Designing an antibody against an EexN family lipoprotein

The target is an EexN family lipoprotein from Enterobacteriaceae, possibly a single domain of it: MKSLKYILMGITVLTAAACNAEPEVKTAEWYMQHHDEVLAKYKECKAAQDNSYGGTGYSDDCKNVLKASNQIKDPDFIKALNKVRLEYAKEILNK

The starting antibody Fv has a heavy chain (HC) and a light chain (LC), each numbered sequentially: VH: QVQLQHSGGGLEQPGGSLRISCAASGFDFDKTGMSWVRQAPGKGLQWVSTINGDGGRTHYADSVRGRFTVSRDTSKNMVYLQMNSLRVEDTALYYCVKKVDNMEFWGQGTLVTVSS VL: DIQMTQSPATLSVSPGETVTLSCRASQSIGDELAWYRHKAGQAPMILVSGAQSRASGAPARFSGSGYGTEFTLTITSLQSEDFAVYYCLQRNEVPLTFGQGTKVEVK

Predicted starting complex, target first:
Amino acid sequence: MKSLKYILMGITVLTAAACNAEPEVKTAEWYMQHHDEVLAKYKECKAAQDNSYGGTGYSDDCKNVLKASNQIKDPDFIKALNKVRLEYAKEILNK
Amino acid sequence: QVQLQHSGGGLEQPGGSLRISCAASGFDFDKTGMSWVRQAPGKGLQWVSTINGDGGRTHYADSVRGRFTVSRDTSKNMVYLQMNSLRVEDTALYYCVKKVDNMEFWGQGTLVTVSS
Amino acid sequence: DIQMTQSPATLSVSPGETVTLSCRASQSIGDELAWYRHKAGQAPMILVSGAQSRASGAPARFSGSGYGTEFTLTITSLQSEDFAVYYCLQRNEVPLTFGQGTKVEVK
């Protein structure tokens, strides 16, 4: 059945593509698996947190980013994060 | 270096008013918030108020809402706490506090005493 | 409002001991918890932020743990400057709230 083979291939491709879509809401667990996203958002999220001394004025997305940044144990991530943290501190403190 | 210098403390009577100040240097004043934390004699730490850096958004503990006003003067790098309708329970050592990432900077504190 | 409850209220210990202080939140605060040491005559010193992250300048003998509602601070090999009052602070939401404190005193 040649036509059935093509139908199954088309269905498989569609379902696979849908399964790989980025979630609308990113959890801290999601960020634990997406280290580059944490690094990319760290300064923005930390600045939002520091703007209010905590608690208010920053998003649930940023709360999840910062939570993940505290929990990731990968040495390469920690080294990269420390560079981002030094850059952030220089932007705020060396005036 | 970051410095948080207090001024304006002292003695007042109940129902009176007092303004305390915190002069800030060594950081980008407009990008980070400031908080007031107090400690009454023999008591623990209590958060009093926060002012956000990006627009002066303010928050207050219920015990001071409607009586205290936190404000800032960007041109002078100052944060103020205007304390009206003072009560004996407001007697405390008042600290201004700033957070930058995993660092915190605390002033030395200024004493406000409210008594008859 | 989120209430923070510390235990014990007072801890009598000898220098060199290892101790664990507890802090409980009345509802989940995730990891939005800080620990402070407060010695008489000085401003409070932050020891831990984000529940587990040692603050810049805090001695290595301090470590934090916990998530959600239950948190601990561990102090290994107590030094003379560690006989002080310890506070936890939740920063998850306004109003920001401190625990009532744990006094660590010499036995």

Every structure here, and every verdict on whether a change strengthens, weakens or maintains binding, comes from calculation rather than experiment.

1. What happens when HC Asp28Glu and Gly33Leu in CDR-H1 are combined with HC Asp101Glu in CDR-H3? The trio is predicted to destabilize the complex greatly. In the starting design, the backbones of HC Asp28 and Gly33 hydrogen-bond to the target's backbone, the former at Ile92 and the latter at Asp50 and Asn51. HC Asp101 forms salt bridges with target Lys46 and Arg85 and hydrogen-bonds to target Tyr42. The variant has no reliable pose. Leucine may crowd a close backbone approach, or the longer glutamates may misplace their charges, but the effects cannot be separated.

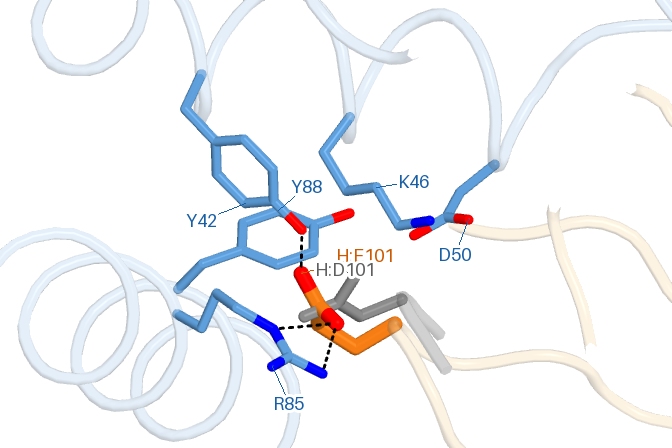
HC Asp101Glu is shown with target Tyr42, Lys46, Asp50, Arg85 and Tyr88, with the old side chain gray, the new one orange and the target's residues blue. The close-ups each come from a single predicted structure, whose polar contacts are dashed; the discussion ignores those that don't recur across predictions.

2. How does the design respond to HC Asn102Thr in CDR-H3, LC Ser53Thr in CDR-L2 and LC Arg91Gly in CDR-L3? The calculation strongly disfavors them. Originally, HC Asn102 rests against target Arg85, LC Ser53 grazes target Asn70, and LC Arg91 shares a backbone hydrogen bond with target Gly55. The variant cannot be placed with confidence. Branched threonines and a flexible glycine could each alter a loop's shape, though none is singled out.

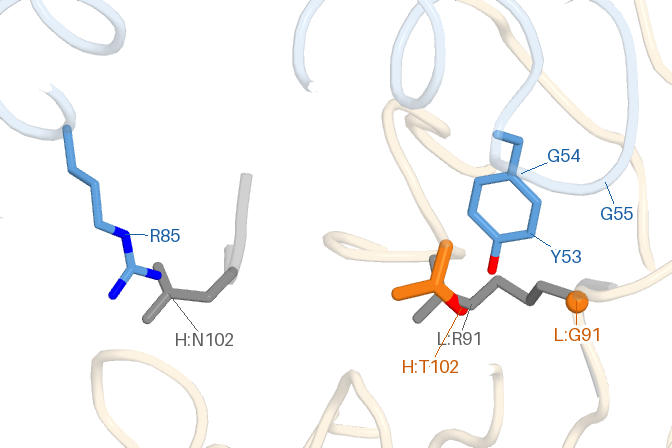
LC Arg91Gly and HC Asn102Thr are overlaid on the earlier pose, with target Tyr53, Gly54, Gly55 and Arg85.

3. And what of HC Gly33His in CDR-H1, with HC Asp101Glu and Glu104Tyr in CDR-H3? A large destabilization is predicted, again with no dependable pose. Besides altering the backbone partner of target Asp50 and Asn51 and the salt-bridging aspartate, this set puts a ring where HC Glu104 lay against target Tyr53. Like trial 1, it pairs a bulky residue at HC 33 with glutamate at HC 101, so either could be responsible, as could the tyrosine.

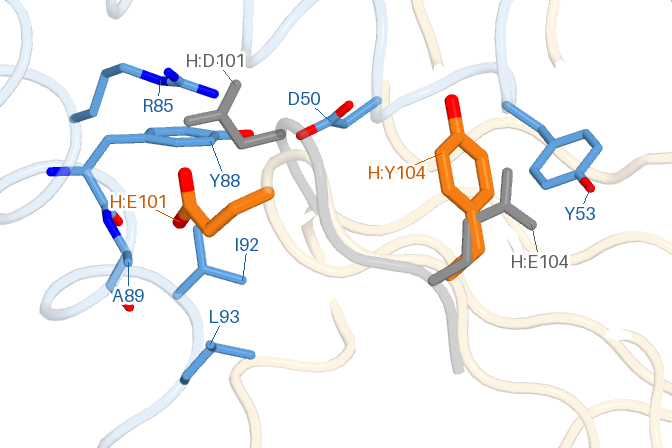
HC Asp101Glu and Glu104Tyr are overlaid on the earlier pose, with target residues including Asp50, Tyr53, Arg85 and Tyr88.

4. What does LC Asn92Glu, in CDR-L3, do alone? It is predicted to stabilize the complex, and it becomes the running best. The asparagine only brushes target Gly55 and Lys63, whereas the glutamate forms a salt bridge with that lysine. Added reach and a complementary charge probably explain the gain, which comes even though HC His59 stops packing against target Thr56.

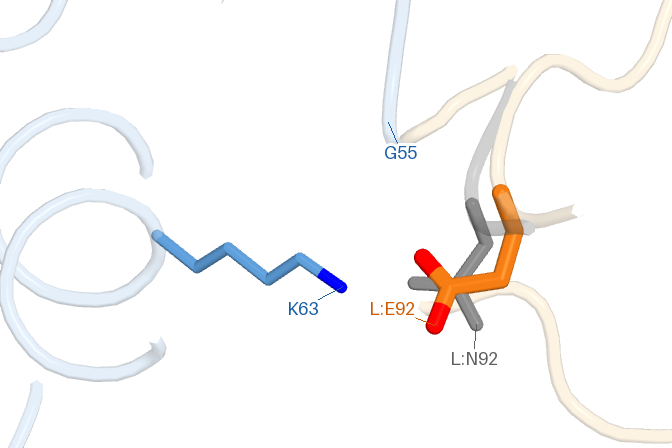
LC Asn92Glu is shown with target Gly55 and Lys63.

5. With LC Glu92 carried forward, what follows from HC Ser35Tyr in CDR-H1? Predicted stability is essentially unchanged, so the running best stands. Serine and tyrosine both pack against target Tyr53. HC Thr50 gains contact with that ring and HC Val100 with target Leu93, but HC Gly33 and Gly53 lose their bonds to the backbone of target Asn51, and HC Lys31 leaves target Ile92. The ring seems to be accommodated through offsetting adjustments.

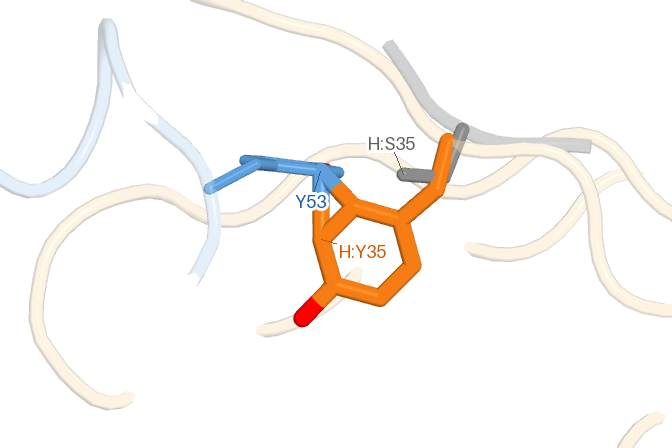
HC Ser35Tyr is shown with target Tyr53.

6. Suppose each HC loop takes a change, with Thr32Leu, Asn52Leu and Asp101Thr? This combination is heavily disfavored by the calculation. HC Leu32 packs against target Asp50 and Ile92, which the threonine hardly reached, while HC Leu52 keeps contact with target Ser52 but not Asn51. HC Thr101 retains the backbone bond to target Asp50 and the packing on target Tyr88, yet loses the salt bridges to target Lys46 and Arg85 and the hydrogen bond to target Tyr42. Removing an acid from between basic residues is a plausible cause, although the leucines may contribute, and HC Gly33 and Gly53 also lose backbone bonds.

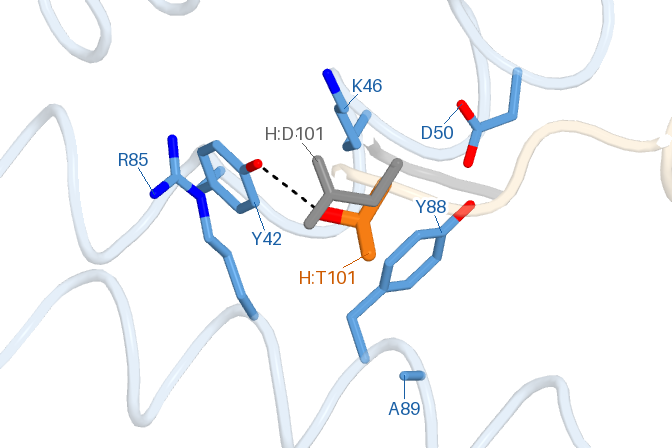
HC Asp101Thr is shown with target residues including Tyr42, Lys46, Asp50, Arg85 and Tyr88.

7. How much does HC Phe105Leu, at the end of CDR-H3, matter? It is predicted to destabilize the complex severely. In the running best the phenylalanine only skims target Leu93, yet with leucine no credible pose emerges. So slight a contact does not explain the result; perhaps the ring supports the antibody's own loop.

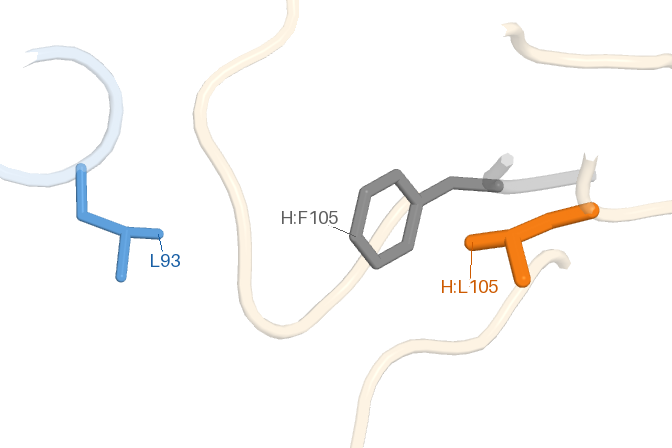
HC Phe105Leu is shown with target Leu93.

8. What about HC Val100Ile, which adds a carbon in CDR-H3? The calculation is about neutral on it, and valine stays. Both side chains pack against target Ile92, as suits similar branched hydrophobic residues. Elsewhere, HC Lys98 gains a hydrogen bond to the backbone of target Asp50 and LC Ser53 gains one to target Asn70, while the contacts lost in trial 5 disappear here too.

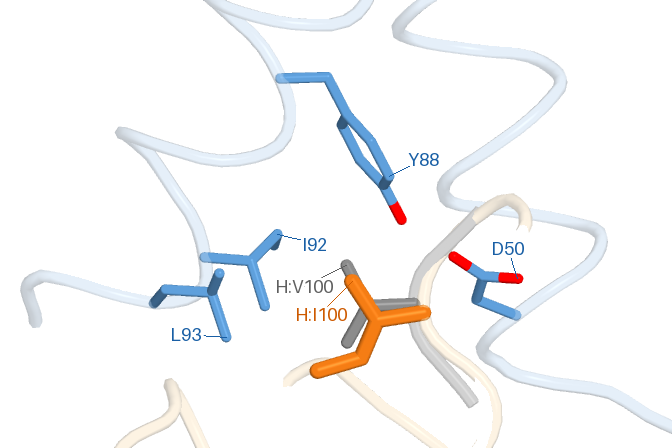
HC Val100Ile is shown with target Asp50, Tyr88, Ile92 and Leu93.

9. Where does HC Asn102Tyr, also in CDR-H3, leave the design? It is strongly disfavored by the calculation. The asparagine packs against target Arg85, but the tyrosine finds no lasting partner on the target. HC Gly33 also loses its backbone bonds to target Asp50 and Asn51, and HC Lys31 its contact with target Ile92, though HC Val100 reaches target Leu93. The position may need the particular shape and polarity of asparagine, right beside the salt-bridging HC Asp101.

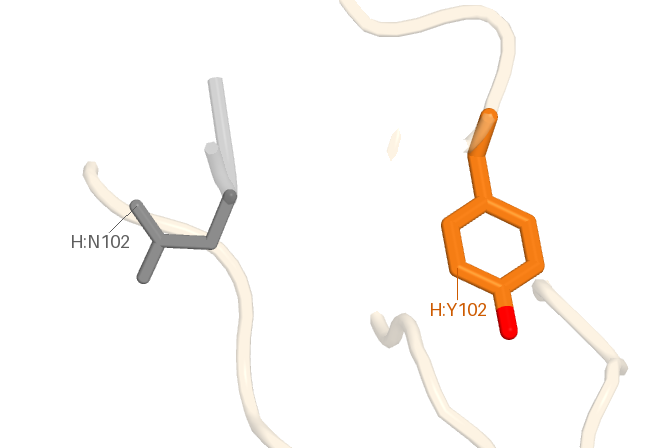
HC Asn102Tyr is shown with the old binder overlaid on the new pose and no target residue near enough to draw.

10. What comes of HC Gly53Arg and Asp54Glu in CDR-H2, together with LC Gly50Arg in CDR-L2? They are predicted to destabilize the complex sharply. In the running best, HC Gly53 and Asp54 hydrogen-bond to target Asn51, and the backbone of LC Gly50 bonds to target Asn70. The variant yields no trustworthy pose. Long arginines may not fit where the backbone comes so close, and target Lys46 and Arg85 could repel the one on the LC, but no change is isolated.

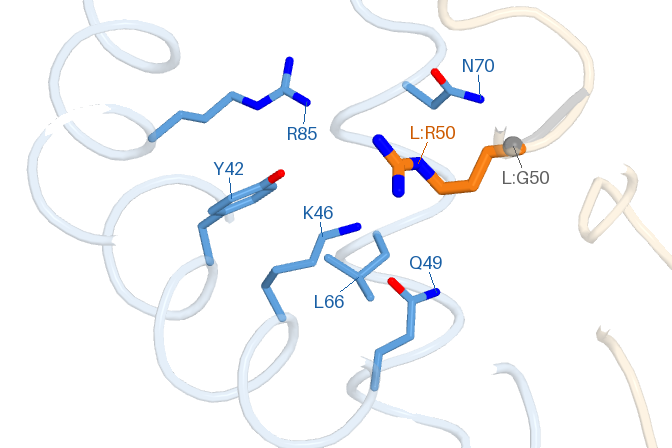
LC Gly50Arg is overlaid on the earlier pose, with target residues including Lys46, Gln49, Asn70 and Arg85.

11. How does LC Arg91Phe fare in CDR-L3? The calculation disfavors it. The backbone bond to target Gly55 survives, but the arginine's packing against target Tyr53 does not. HC Glu104 also loses touch with that tyrosine, and LC Gly50 loses its bond to target Asn70. A long, flexible, charged side chain may fit this junction of the chains better than a rigid ring.

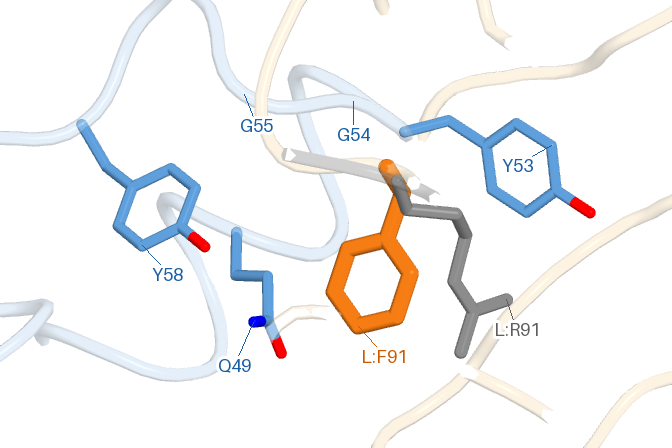
LC Arg91Phe is shown with target Gln49, Tyr53, Gly54, Gly55 and Tyr58.

12. What is the effect of HC Val100Phe in CDR-H3? The complex is predicted to be much less stable. Valine packs against target Ile92, and phenylalanine extends this to target Asp50 and Leu93, with HC Thr32 also meeting Asp50. However, HC Met103 loses target Leu93 and HC Glu104 loses target Tyr53. Since isoleucine is tolerated, the ring probably exceeds the available room and displaces the rest of the loop.

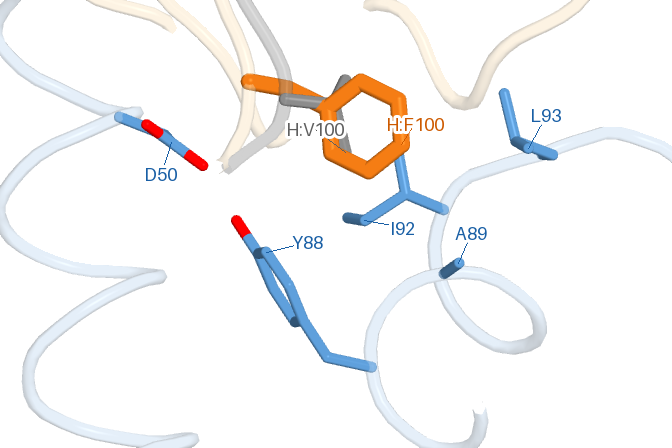
HC Val100Phe is shown with target Asp50, Tyr88, Ala89, Ile92 and Leu93.

13. What if HC Asn102Gly removes that CDR-H3 side chain altogether? The calculation disfavors this by a wide margin. The side chain that met target Arg85 is gone, and no pose is convincing. With both tyrosine and glycine faring badly, excess bulk cannot be the whole story. Asparagine may help hold the loop in shape as well as touch the target.

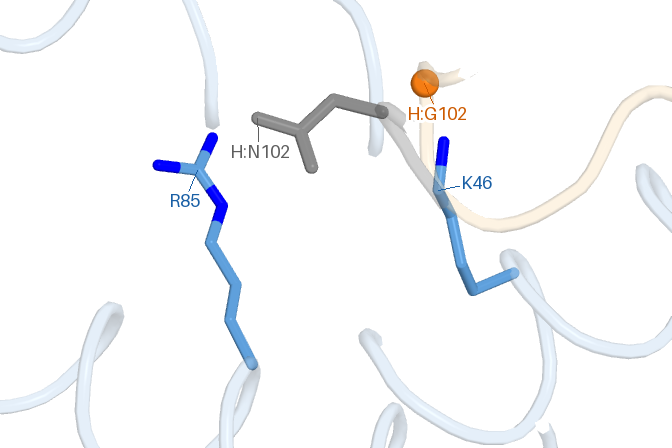
HC Asn102Gly is shown with target Lys46 and Arg85.

14. What do HC Asp28Thr and Gly33Ala in CDR-H1 do alongside HC Gly53Asn in CDR-H2? Together they are predicted to stabilize the complex, and all are carried into a new running best. HC Thr28 keeps the backbone bond to target Ile92 and trades packing on target Ile92 and Lys95 for hydrogen bonds to target Asn94. HC Ala33 keeps the backbone bond to target Asp50. Both it and HC Asn53 now pack against and hydrogen-bond to target Asn51, though neither still pairs with its backbone. HC Thr32 gains target Asp50, while HC Asn52 gives up target Asn51. Modest side chains seem to suit this close, polar surface, but the credit belongs to the set.

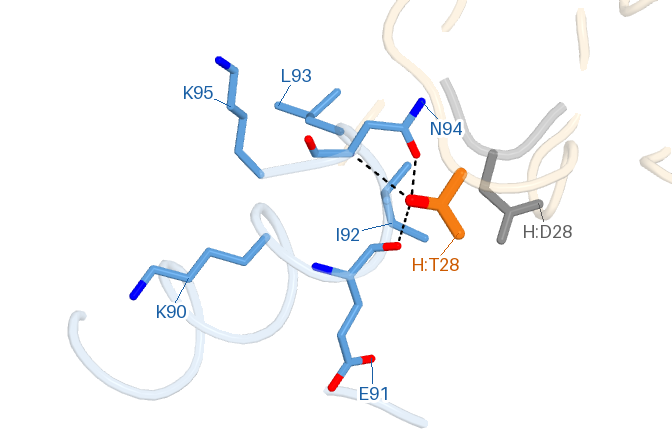
HC Asp28Thr is shown with target Lys90, Glu91, Ile92, Leu93, Asn94 and Lys95.

15. On that background, what results from HC Gly26Asn in CDR-H1, HC Val100Ile in CDR-H3 and LC Arg91Pro in CDR-L3? The set is predicted to destabilize the complex. HC 26 remains at the fringe of target Leu93, and LC Pro91 preserves the backbone bond to target Gly55. HC Ile100 adds target Leu93 to its contact with Ile92, while HC Met103 loses that leucine. These small shifts do not clearly explain the outcome. Isoleucine alone was neutral on the earlier background, so suspicion leans toward the proline or the loss of glycine.

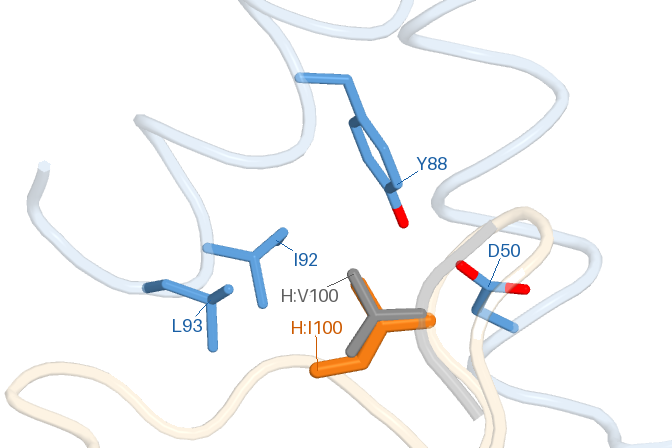
HC Val100Ile is shown with target Asp50, Tyr88, Ile92 and Leu93.

The best design overall is that of trial 14, which carries HC Asp28Thr, Gly33Ala and Gly53Asn with LC Asn92Glu. It is favored over the start, and its interface is predicted with confidence.

Its sequence is: VH: QVQLQHSGGGLEQPGGSLRISCAASGFTFDKTAMSWVRQAPGKGLQWVSTINNDGGRTHYADSVRGRFTVSRDTSKNMVYLQMNSLRVEDTALYYCVKKVDNMEFWGQGTLVTVSS VL: DIQMTQSPATLSVSPGETVTLSCRASQSIGDELAWYRHKAGQAPMILVSGAQSRASGAPARFSGSGYGTEFTLTITSLQSEDFAVYYCLQREEVPLTFGQGTKVEVK

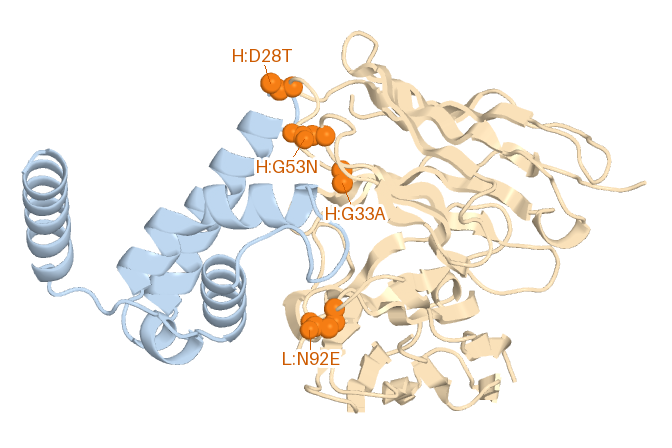
The final complex is shown with the target pale blue, the binder pale orange and the side chains that differ from the start as orange spheres.

So what does this target want? The predictions favor keeping the charge pairing of CDR-H3, with HC Asp101 between target Lys46 and Arg85, HC Lys99 against target Asp50, and asparagine beside them at HC 102. Target Ile92 and Leu93 take hydrophobic partners: valine or isoleucine at HC 100, along with HC Phe27, Met103 and Phe105. Target Tyr53 is cradled by HC Thr50 and His59 and LC Val94 and Leu96.

Around target Asp50, Asn51 and Asn94, the predictions favor compact residues that allow close hydrogen bonding, namely HC Thr28, Ala33 and Asn53 as a group. Near target Gly55 they favor arginine at LC 91 and glutamate at LC 92, although the final model shows the glutamate bonding to that glycine's backbone, without the earlier salt bridge to target Lys63.

The calculations argue against phenylalanine at HC 100 or LC 91, tyrosine or glycine at HC 102, and leucine at HC 105. Less certainly, because these came only in combinations, they argue against replacing HC Asp101 or putting large side chains at HC 33, HC 53 or LC 50.